Researcher: How does an antibody grip a surface where carboxylates crowd around a patch of aromatic and aliphatic side chains? That is the problem posed by this site on a DUF7660 domain-containing protein from Paenibacillus.

The target sequence is: MNPNDVSSKDELVAFLHTLRHDLTDNATSWENQTLESFLEAMAAWLNDSDDANSKTPTWSLLATSLLAGKAYE

The starting Fv is: VH: QVQLQESGPGLVKPSQTLSLTCTVSAYSITNGPGWNWIRQHPGKGLEWIGYISYSGSTNYNPSLKSRVTISRDTSKNQFSLKLSSVTAADTAVYYCARDGKAHRLKSWGQGTTLTVSS VL: DIQMTQSPSSLSASVGDRVTITCRASQNIYSYLAWYQQKPGKVPKPLIYSASTLDSGVPSRFSGSGSGTDFTLTISSLQPEDVATYFCHQGFSYPQTFGAGTKLELK

Computed backbone of the complex, before any changes:
């Protein structure tokens, strides 16, 4: 599921369930497997993002930052 | 493990447009924050060419900006460099690279050599 | 543009020596400083980011220090496999810029 296509509350909930199943089924693909490292990666990604789109809170920005929690290093 | 691979011609004639493509595997280019092109001239240091963000916004080195276009094809998980009006001064190894924390260039392609020769 | 001035441009050292390479930014870059190692014919390899954080898989003999404008890469005990060119890089402001490199050789 592409986080850029998440544009509503219901789509974000579905995206979160996709991430839950991905963590359960494909944990070795996750760079950040602890809650601490996941939260740190989200914060780092948001801080590092200079894109104008990252300055407006949207459902897609939240979804993108959650995916960064999985994989940003 | 994220992998990046550059592809394009090894030889281009002066005044032509260089076109390079970076194919990314095991990581979506929409996951950012950004995707970079860097070059290294023979026996010299590194020069940042530009960047395309996770959302498609671009930023180019001012020294090159009139000649550079960076684009992406999210369906192929690729991003591309076009450099117009090339001269011998553009002869270099060209790298694509993924941003990591604090904007260090975490993952690099193997590089592709471009020679500009008549 | 933020200019990165790297010194020395080259040095020779013996196995076991402590090696220090410096990098100076023309403006405050806070801790947005990274170090890369490049061996001949190879792609640059990230060593350190955020001035002092070791990248994964990098030997503990490598360390970085500094903030603001003045930064240092240290190899505590030089090994033969550390022969390379080292580059500093600022990621604070566009265009991103690199130092000219320090070529490290064995005596």

Modeller: Every structure and outcome here is computed, not measured. H: and L: mark the antibody's heavy and light chains, each numbered sequentially, and residues without a prefix belong to the target. In the starting model, CDR-H1 lies against Trp45, Leu67, Ala71 and Tyr72, while CDR-H2 gathers around Asp51. CDR-H3 spans Glu40, Asp48, Tyr72 and Glu73, and the light chain reaches Asn47 and Asp50.

Researcher: With that design as the baseline, what do H:R98L and H:H103R do together in CDR-H3?

Modeller: Predicted affinity decreases. In the baseline, H:Arg98 forms a salt bridge with Glu73, and H:His103 rests on Asp48 and hydrogen-bonds to its backbone. The variant has no reliable pose. Leucine cannot pair with a carboxylate, which may matter, but this trial cannot separate the swaps.

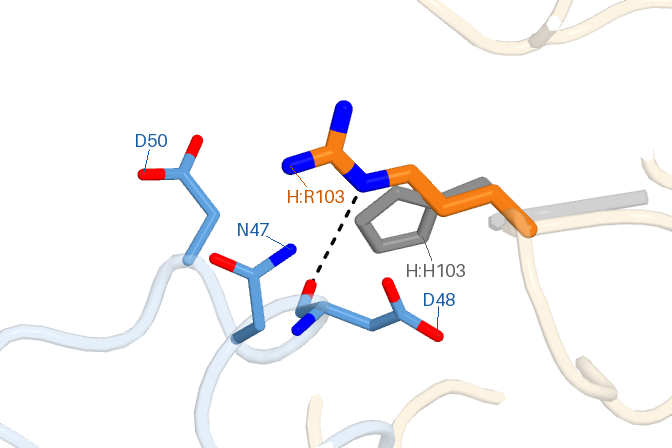
H:H103R is shown near Asn47, Asp48 and Asp50, with the old side chain gray, the new one orange and target residues blue. Throughout, dashed lines are the polar contacts of just the one model drawn; the text counts only contacts that most of the models share.

Researcher: What about H:R104K, in the same loop?

Modeller: Predicted affinity is about the same. Lysine keeps the positive charge and the hydrogen bond to the Glu73 backbone, so the guanidinium group seems dispensable. H:Pro33 also picks up contact with Ser49, but the baseline stays.

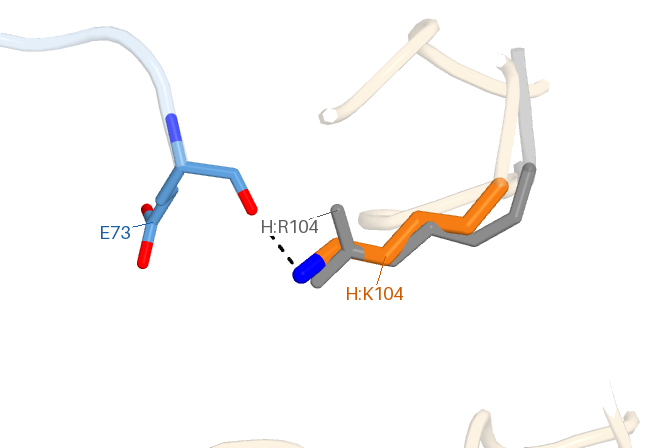
H:R104K is shown beside Glu73.

Researcher: And H:P33K in CDR-H1?

Modeller: It is strongly disfavored by the calculation. H:Pro33 sits against Trp45 and Tyr72, and with lysine no dependable pose emerges. A compact, rigid ring probably suits these aromatics better than a long charged chain, however acidic the wider surface is.

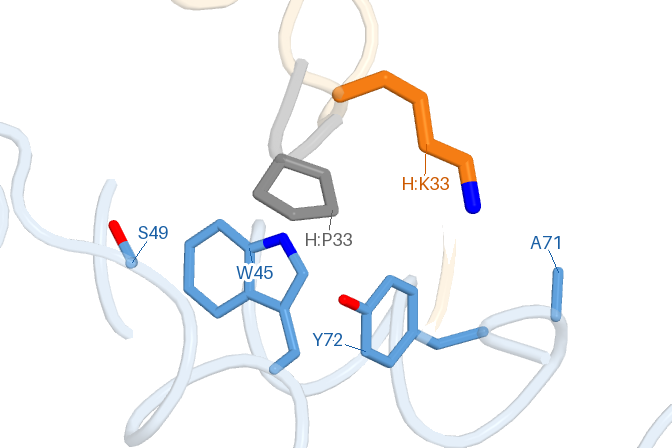
H:P33K is shown with Trp45, Ser49, Ala71 and Tyr72.

Researcher: How does H:Y54F in CDR-H2 fare with L:Y32L in CDR-L1?

Modeller: Predicted binding is essentially unchanged, and neither is kept. H:Phe54 still lies against Trp45 and Asp51, trading Thr64 for Ser54. L:Leu32 gives up the tyrosine's hydrogen bond to Asn47 and finds no stable partner. Neither hydroxyl looks essential, though opposing effects could cancel.

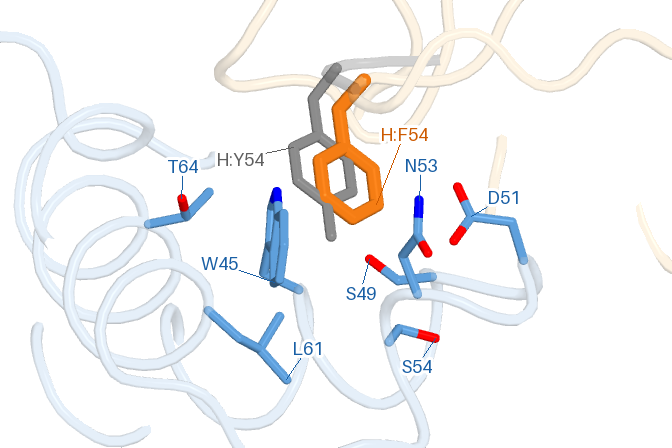
H:Y54F is shown among Trp45, Asp51, Ser54 and Thr64.

Researcher: What does H:R98F do alone?

Modeller: It is predicted to weaken binding. Phenylalanine cannot make the arginine's salt bridge to Glu73, and the pose becomes uncertain. Both hydrophobic replacements at this position accompany a decline, which suggests that the charge pairing matters.

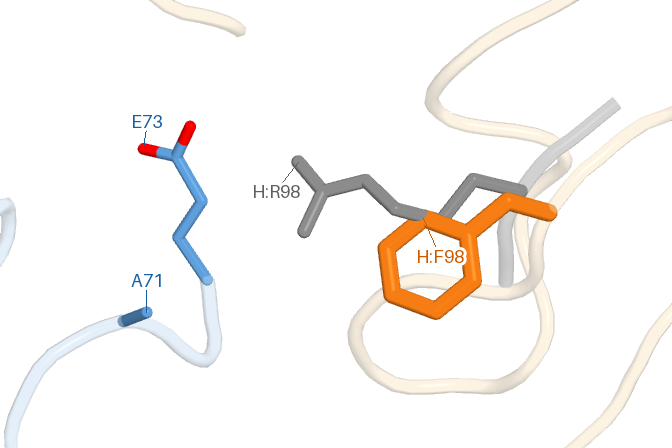
H:R98F is shown near Ala71 and Glu73.

Researcher: What happens with H:N31I in CDR-H1?

Modeller: Predicted affinity increases, and this becomes the baseline. Isoleucine retains the backbone hydrogen bond to Trp45 and the contact with Leu67, and it also reaches Ala68. A branched hydrocarbon plausibly matches this nonpolar helix face better than an amide does. Elsewhere, H:Pro33 settles against Ser49 and H:Arg98 against Glu73.

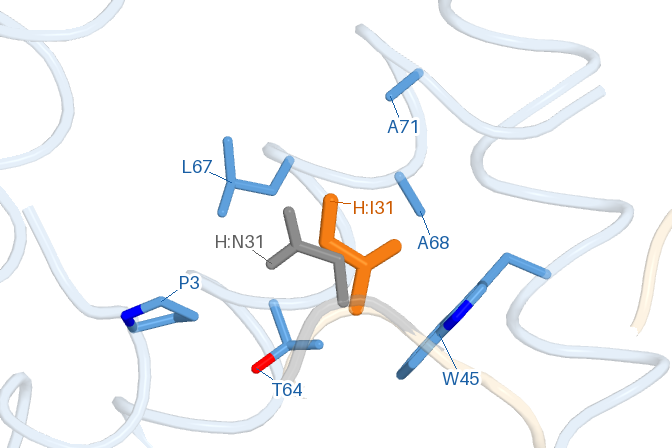
H:N31I is shown with Trp45, Leu67 and Ala68.

Researcher: How about H:Y51R in CDR-H2 with L:Y94S in CDR-L3?

Modeller: The pair is expected to reduce affinity sharply. H:Tyr51 only grazes Asp50, whereas arginine forms a salt bridge with it. However, L:Ser94 loses the tyrosine's hydrogen bond and packing with that same aspartate. Contacts also vanish between H:Tyr27 and Ala71, H:Ile31 and Ala68, and H:Ser53 and Asp51. The new ion pair apparently cannot offset these losses, though neither swap can be singled out.

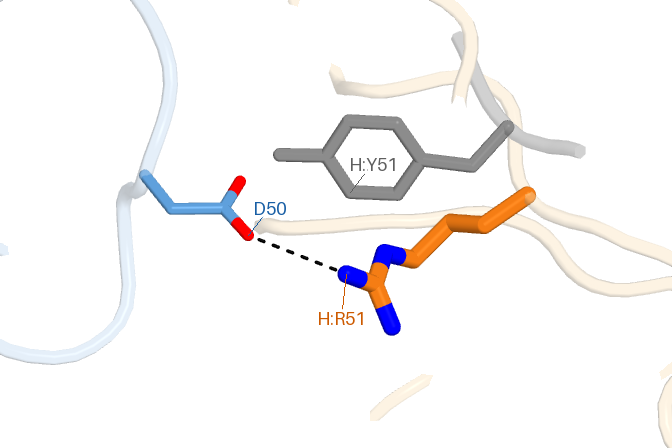
H:Y51R is shown beside Asp50.

Researcher: And H:K101G with H:R104P, both in CDR-H3?

Modeller: Predicted affinity decreases greatly. H:Lys101 normally pairs with Glu40, lies along Ala41, Ala44, Tyr72 and Glu73, and hydrogen-bonds to Tyr72 through its backbone. H:Arg104 bonds to the Glu73 backbone. The variant cannot be placed reliably. Glycine removes the lysine's reach and proline constrains the loop, so either could contribute.

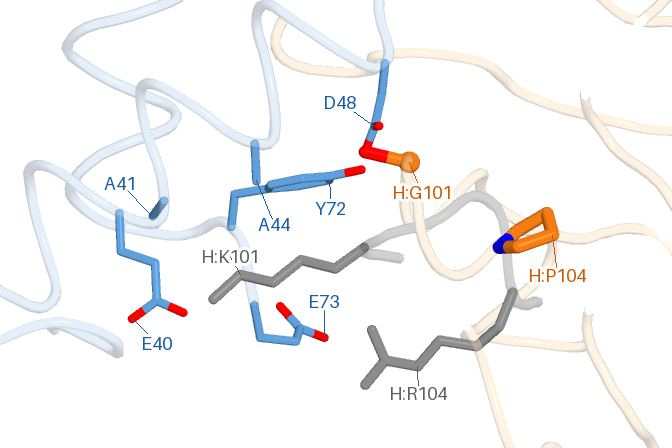
H:K101G and H:R104P are shown with Glu40, Ala44, Tyr72 and Glu73.

Researcher: What comes of H:H103N with L:Y32R?

Modeller: They are favored by the calculation, and both join the baseline. H:Asn103 preserves the histidine's contacts with Asp48, including the bond to its backbone. L:Arg32 exchanges a hydrogen bond to Asn47 for a salt bridge with Asp48, while L:Tyr94 loses its hydrogen bond to Asp50. Better charge complementarity is a plausible explanation, but the credit belongs to the pair.

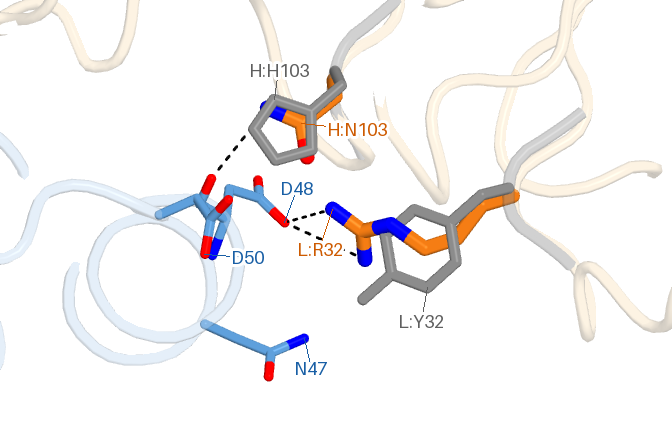
H:H103N and L:Y32R are shown around Asn47, Asp48 and Asp50.

Researcher: What about H:S57N in CDR-H2?

Modeller: The calculation is indifferent, so serine stays. Both side chains hydrogen-bond to Asp51, and asparagine adds some packing against it. Either small donor seems adequate.

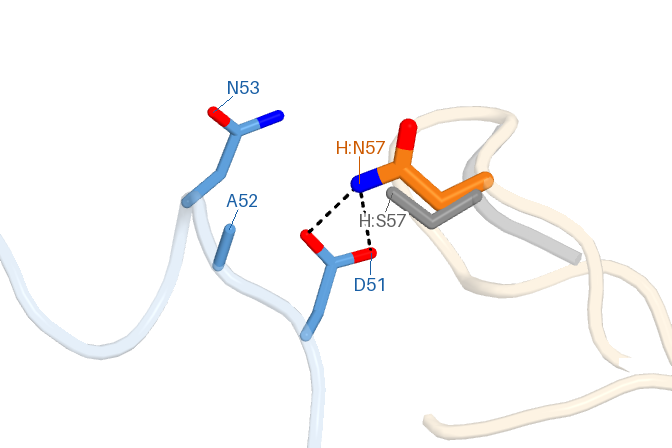
H:S57N is shown near Asp51, Ala52 and Asn53.

Researcher: And H:G32S in CDR-H1 with H:K106L in CDR-H3?

Modeller: Predicted affinity holds roughly level, and neither carries forward. H:Gly32 brushes Trp45 and Tyr72, and serine brushes only Trp45. H:Leu106 leans on Glu73 as the lysine does, so charge may be unnecessary there. H:Tyr27, H:Ile31 and H:Pro33 lose touch with Ala71, Ala68 and Ser49, respectively, and the contacts do not explain why that costs so little.

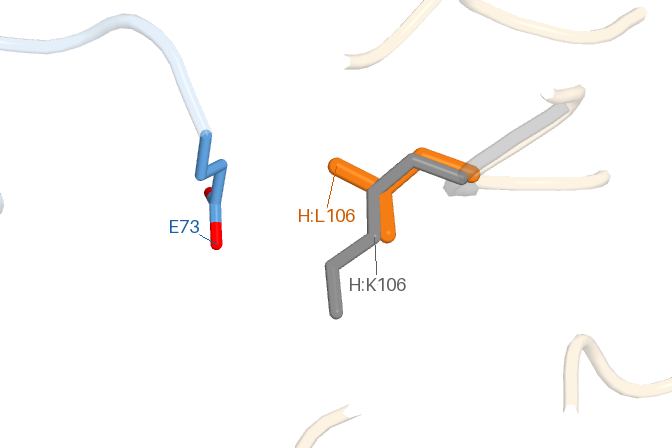
H:K106L is shown beside Glu73.

Researcher: How do H:S53R in CDR-H2 and H:K101Y in CDR-H3 fare?

Modeller: They are predicted to weaken binding greatly. H:Arg53 abandons the serine's hydrogen bond to Asp51 for a salt bridge with Asp50. Around it, H:Tyr54, H:Ser55 and H:Ser57 lose their bonds to the Ser54 backbone, Asn53 and Asp51, although H:Tyr51 gains one to Asp50 and H:Tyr54 meets Leu61. H:Tyr101 keeps Ala44, Tyr72 and Glu73 but loses Ala41 and the Glu40 salt bridge. The disrupted CDR-H2 network, the missing charge or both could be responsible.

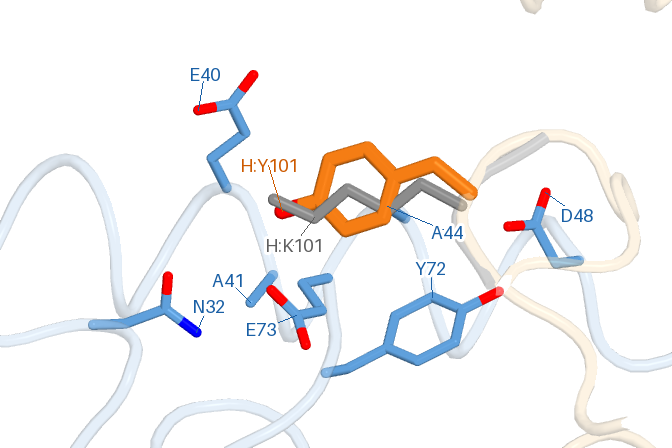
H:K101Y is shown with Glu40, Ala41, Ala44, Tyr72 and Glu73.

Researcher: What does H:T30L do in CDR-H1?

Modeller: It is expected to enhance affinity, and it enters the baseline. Threonine only skims Pro3, Asn4 and Thr64, whereas leucine rests against Pro3. The longer nonpolar side chain probably covers more of the proline ring, extending the hydrophobic contact beside H:Ile31.

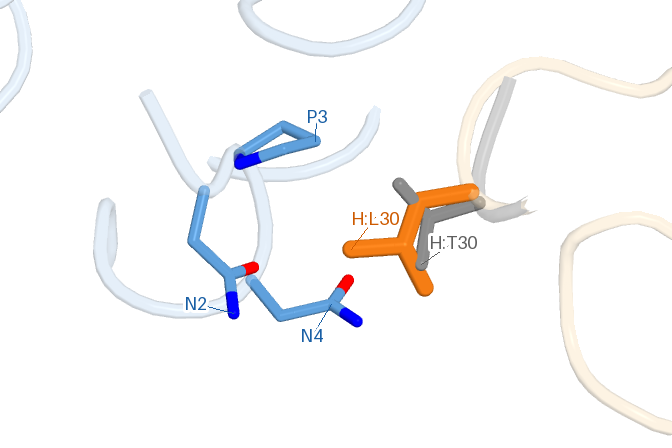
H:T30L is shown near Asn2, Pro3 and Asn4.

Researcher: And H:S57N on this baseline?

Modeller: Predicted affinity again barely moves, and serine remains. Asparagine keeps the hydrogen bond to Asp51 and presses against it, with no evident benefit from the extra bulk.

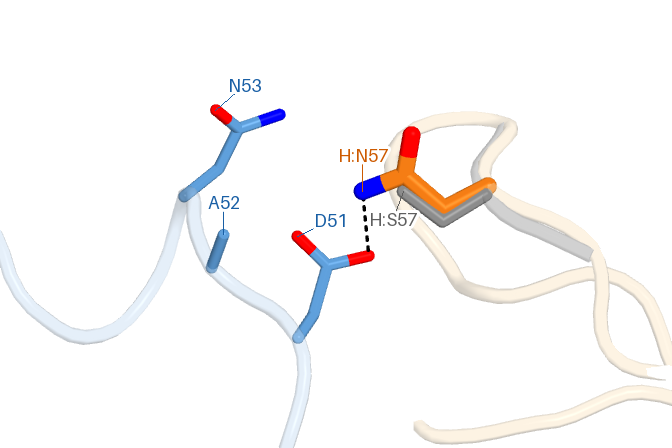
H:S57N is shown with Asp51, Ala52 and Asn53.

Researcher: What about H:I31F with H:K101E?

Modeller: The combination is heavily disfavored by the calculation. The baseline has H:Ile31 against Leu67 and Ala68 and H:Lys101 paired with Glu40, but the variant yields no trustworthy pose. Glutamate would likely be repelled by Glu40 and Glu73, and phenylalanine might crowd the helix. Every variant lacking H:Lys101 falls steeply, though each carries another swap.

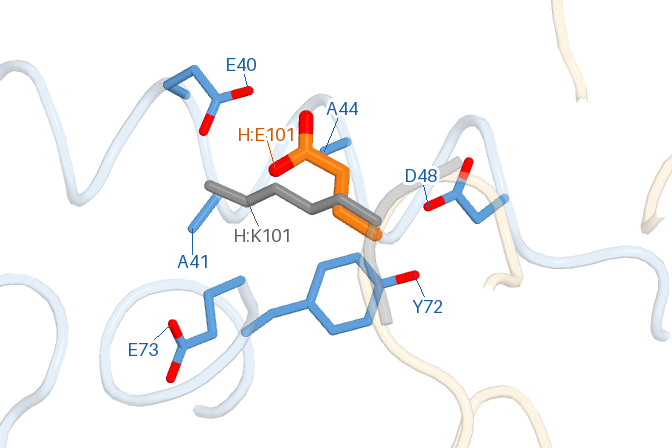
H:K101E is shown among Glu40, Ala41, Ala44, Tyr72 and Glu73.

Researcher: And H:N103R in CDR-H3?

Modeller: It is neutral in the calculation and is not adopted. Arginine keeps the hydrogen bond to the Asp48 backbone, adds packing there and forms a salt bridge with Asp50. The cost of desolvating those charges may cancel the gain. This tolerance also hints that H:R98L drives the decline in the first trial, although the baseline differs.

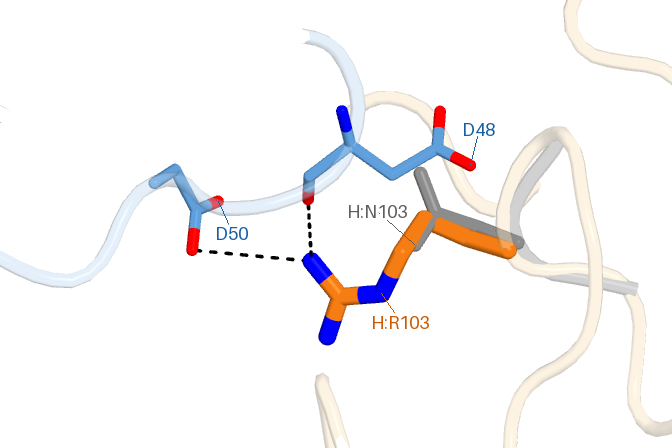
H:N103R is shown beside Asp48 and Asp50.

Researcher: Which design comes out best overall?

Modeller: The one carrying H:T30L, H:N31I, H:H103N and L:Y32R. Its predicted binding is far stronger than the starting design's, and its interface is modelled with confidence.

Its sequence is: VH: QVQLQESGPGLVKPSQTLSLTCTVSAYSILIGPGWNWIRQHPGKGLEWIGYISYSGSTNYNPSLKSRVTISRDTSKNQFSLKLSSVTAADTAVYYCARDGKANRLKSWGQGTTLTVSS VL: DIQMTQSPSSLSASVGDRVTITCRASQNIYSRLAWYQQKPGKVPKPLIYSASTLDSGVPSRFSGSGSGTDFTLTISSLQPEDVATYFCHQGFSYPQTFGAGTKLELK

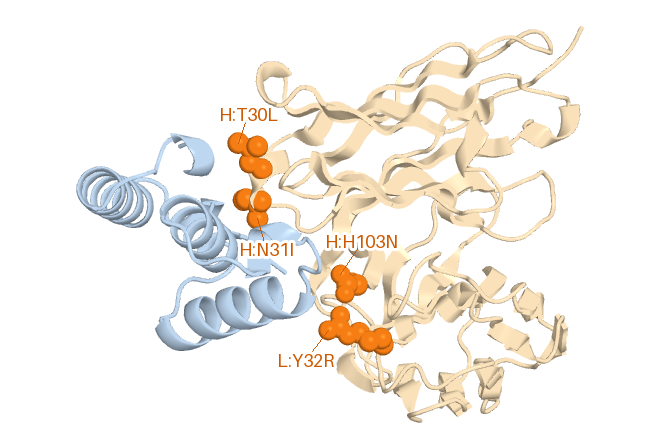
The whole final complex is shown with the target pale blue, the binder pale orange and side chains that differ from the start as orange spheres.

Researcher: So what does this target want from a binder?

Modeller: The predictions favor aliphatic side chains in CDR-H1, with H:Leu30 on Pro3 and H:Ile31 on Leu67 and Ala68. Beside them, H:Pro33 and an aromatic ring at H:54 cover Trp45. Small hydrogen-bond donors at H:53, H:55 and H:57 suit Asp51. Positive charge is favored at H:Arg98, facing Glu73, and probably at H:Lys101, facing Glu40. L:Arg32 meets Asp48, though its benefit is seen only together with H:Asn103. There is latitude at H:57, H:103 and H:104 for polar side chains that preserve the existing hydrogen bond.

The predictions argue against lysine at H:33, hydrophobic replacements at H:98 and, less directly, giving up H:Lys101. They also discourage adding positive charge simply because the surface is acidic: no variant with a new salt bridge to Asp50 improves, and those that also lose established contacts fare far worse.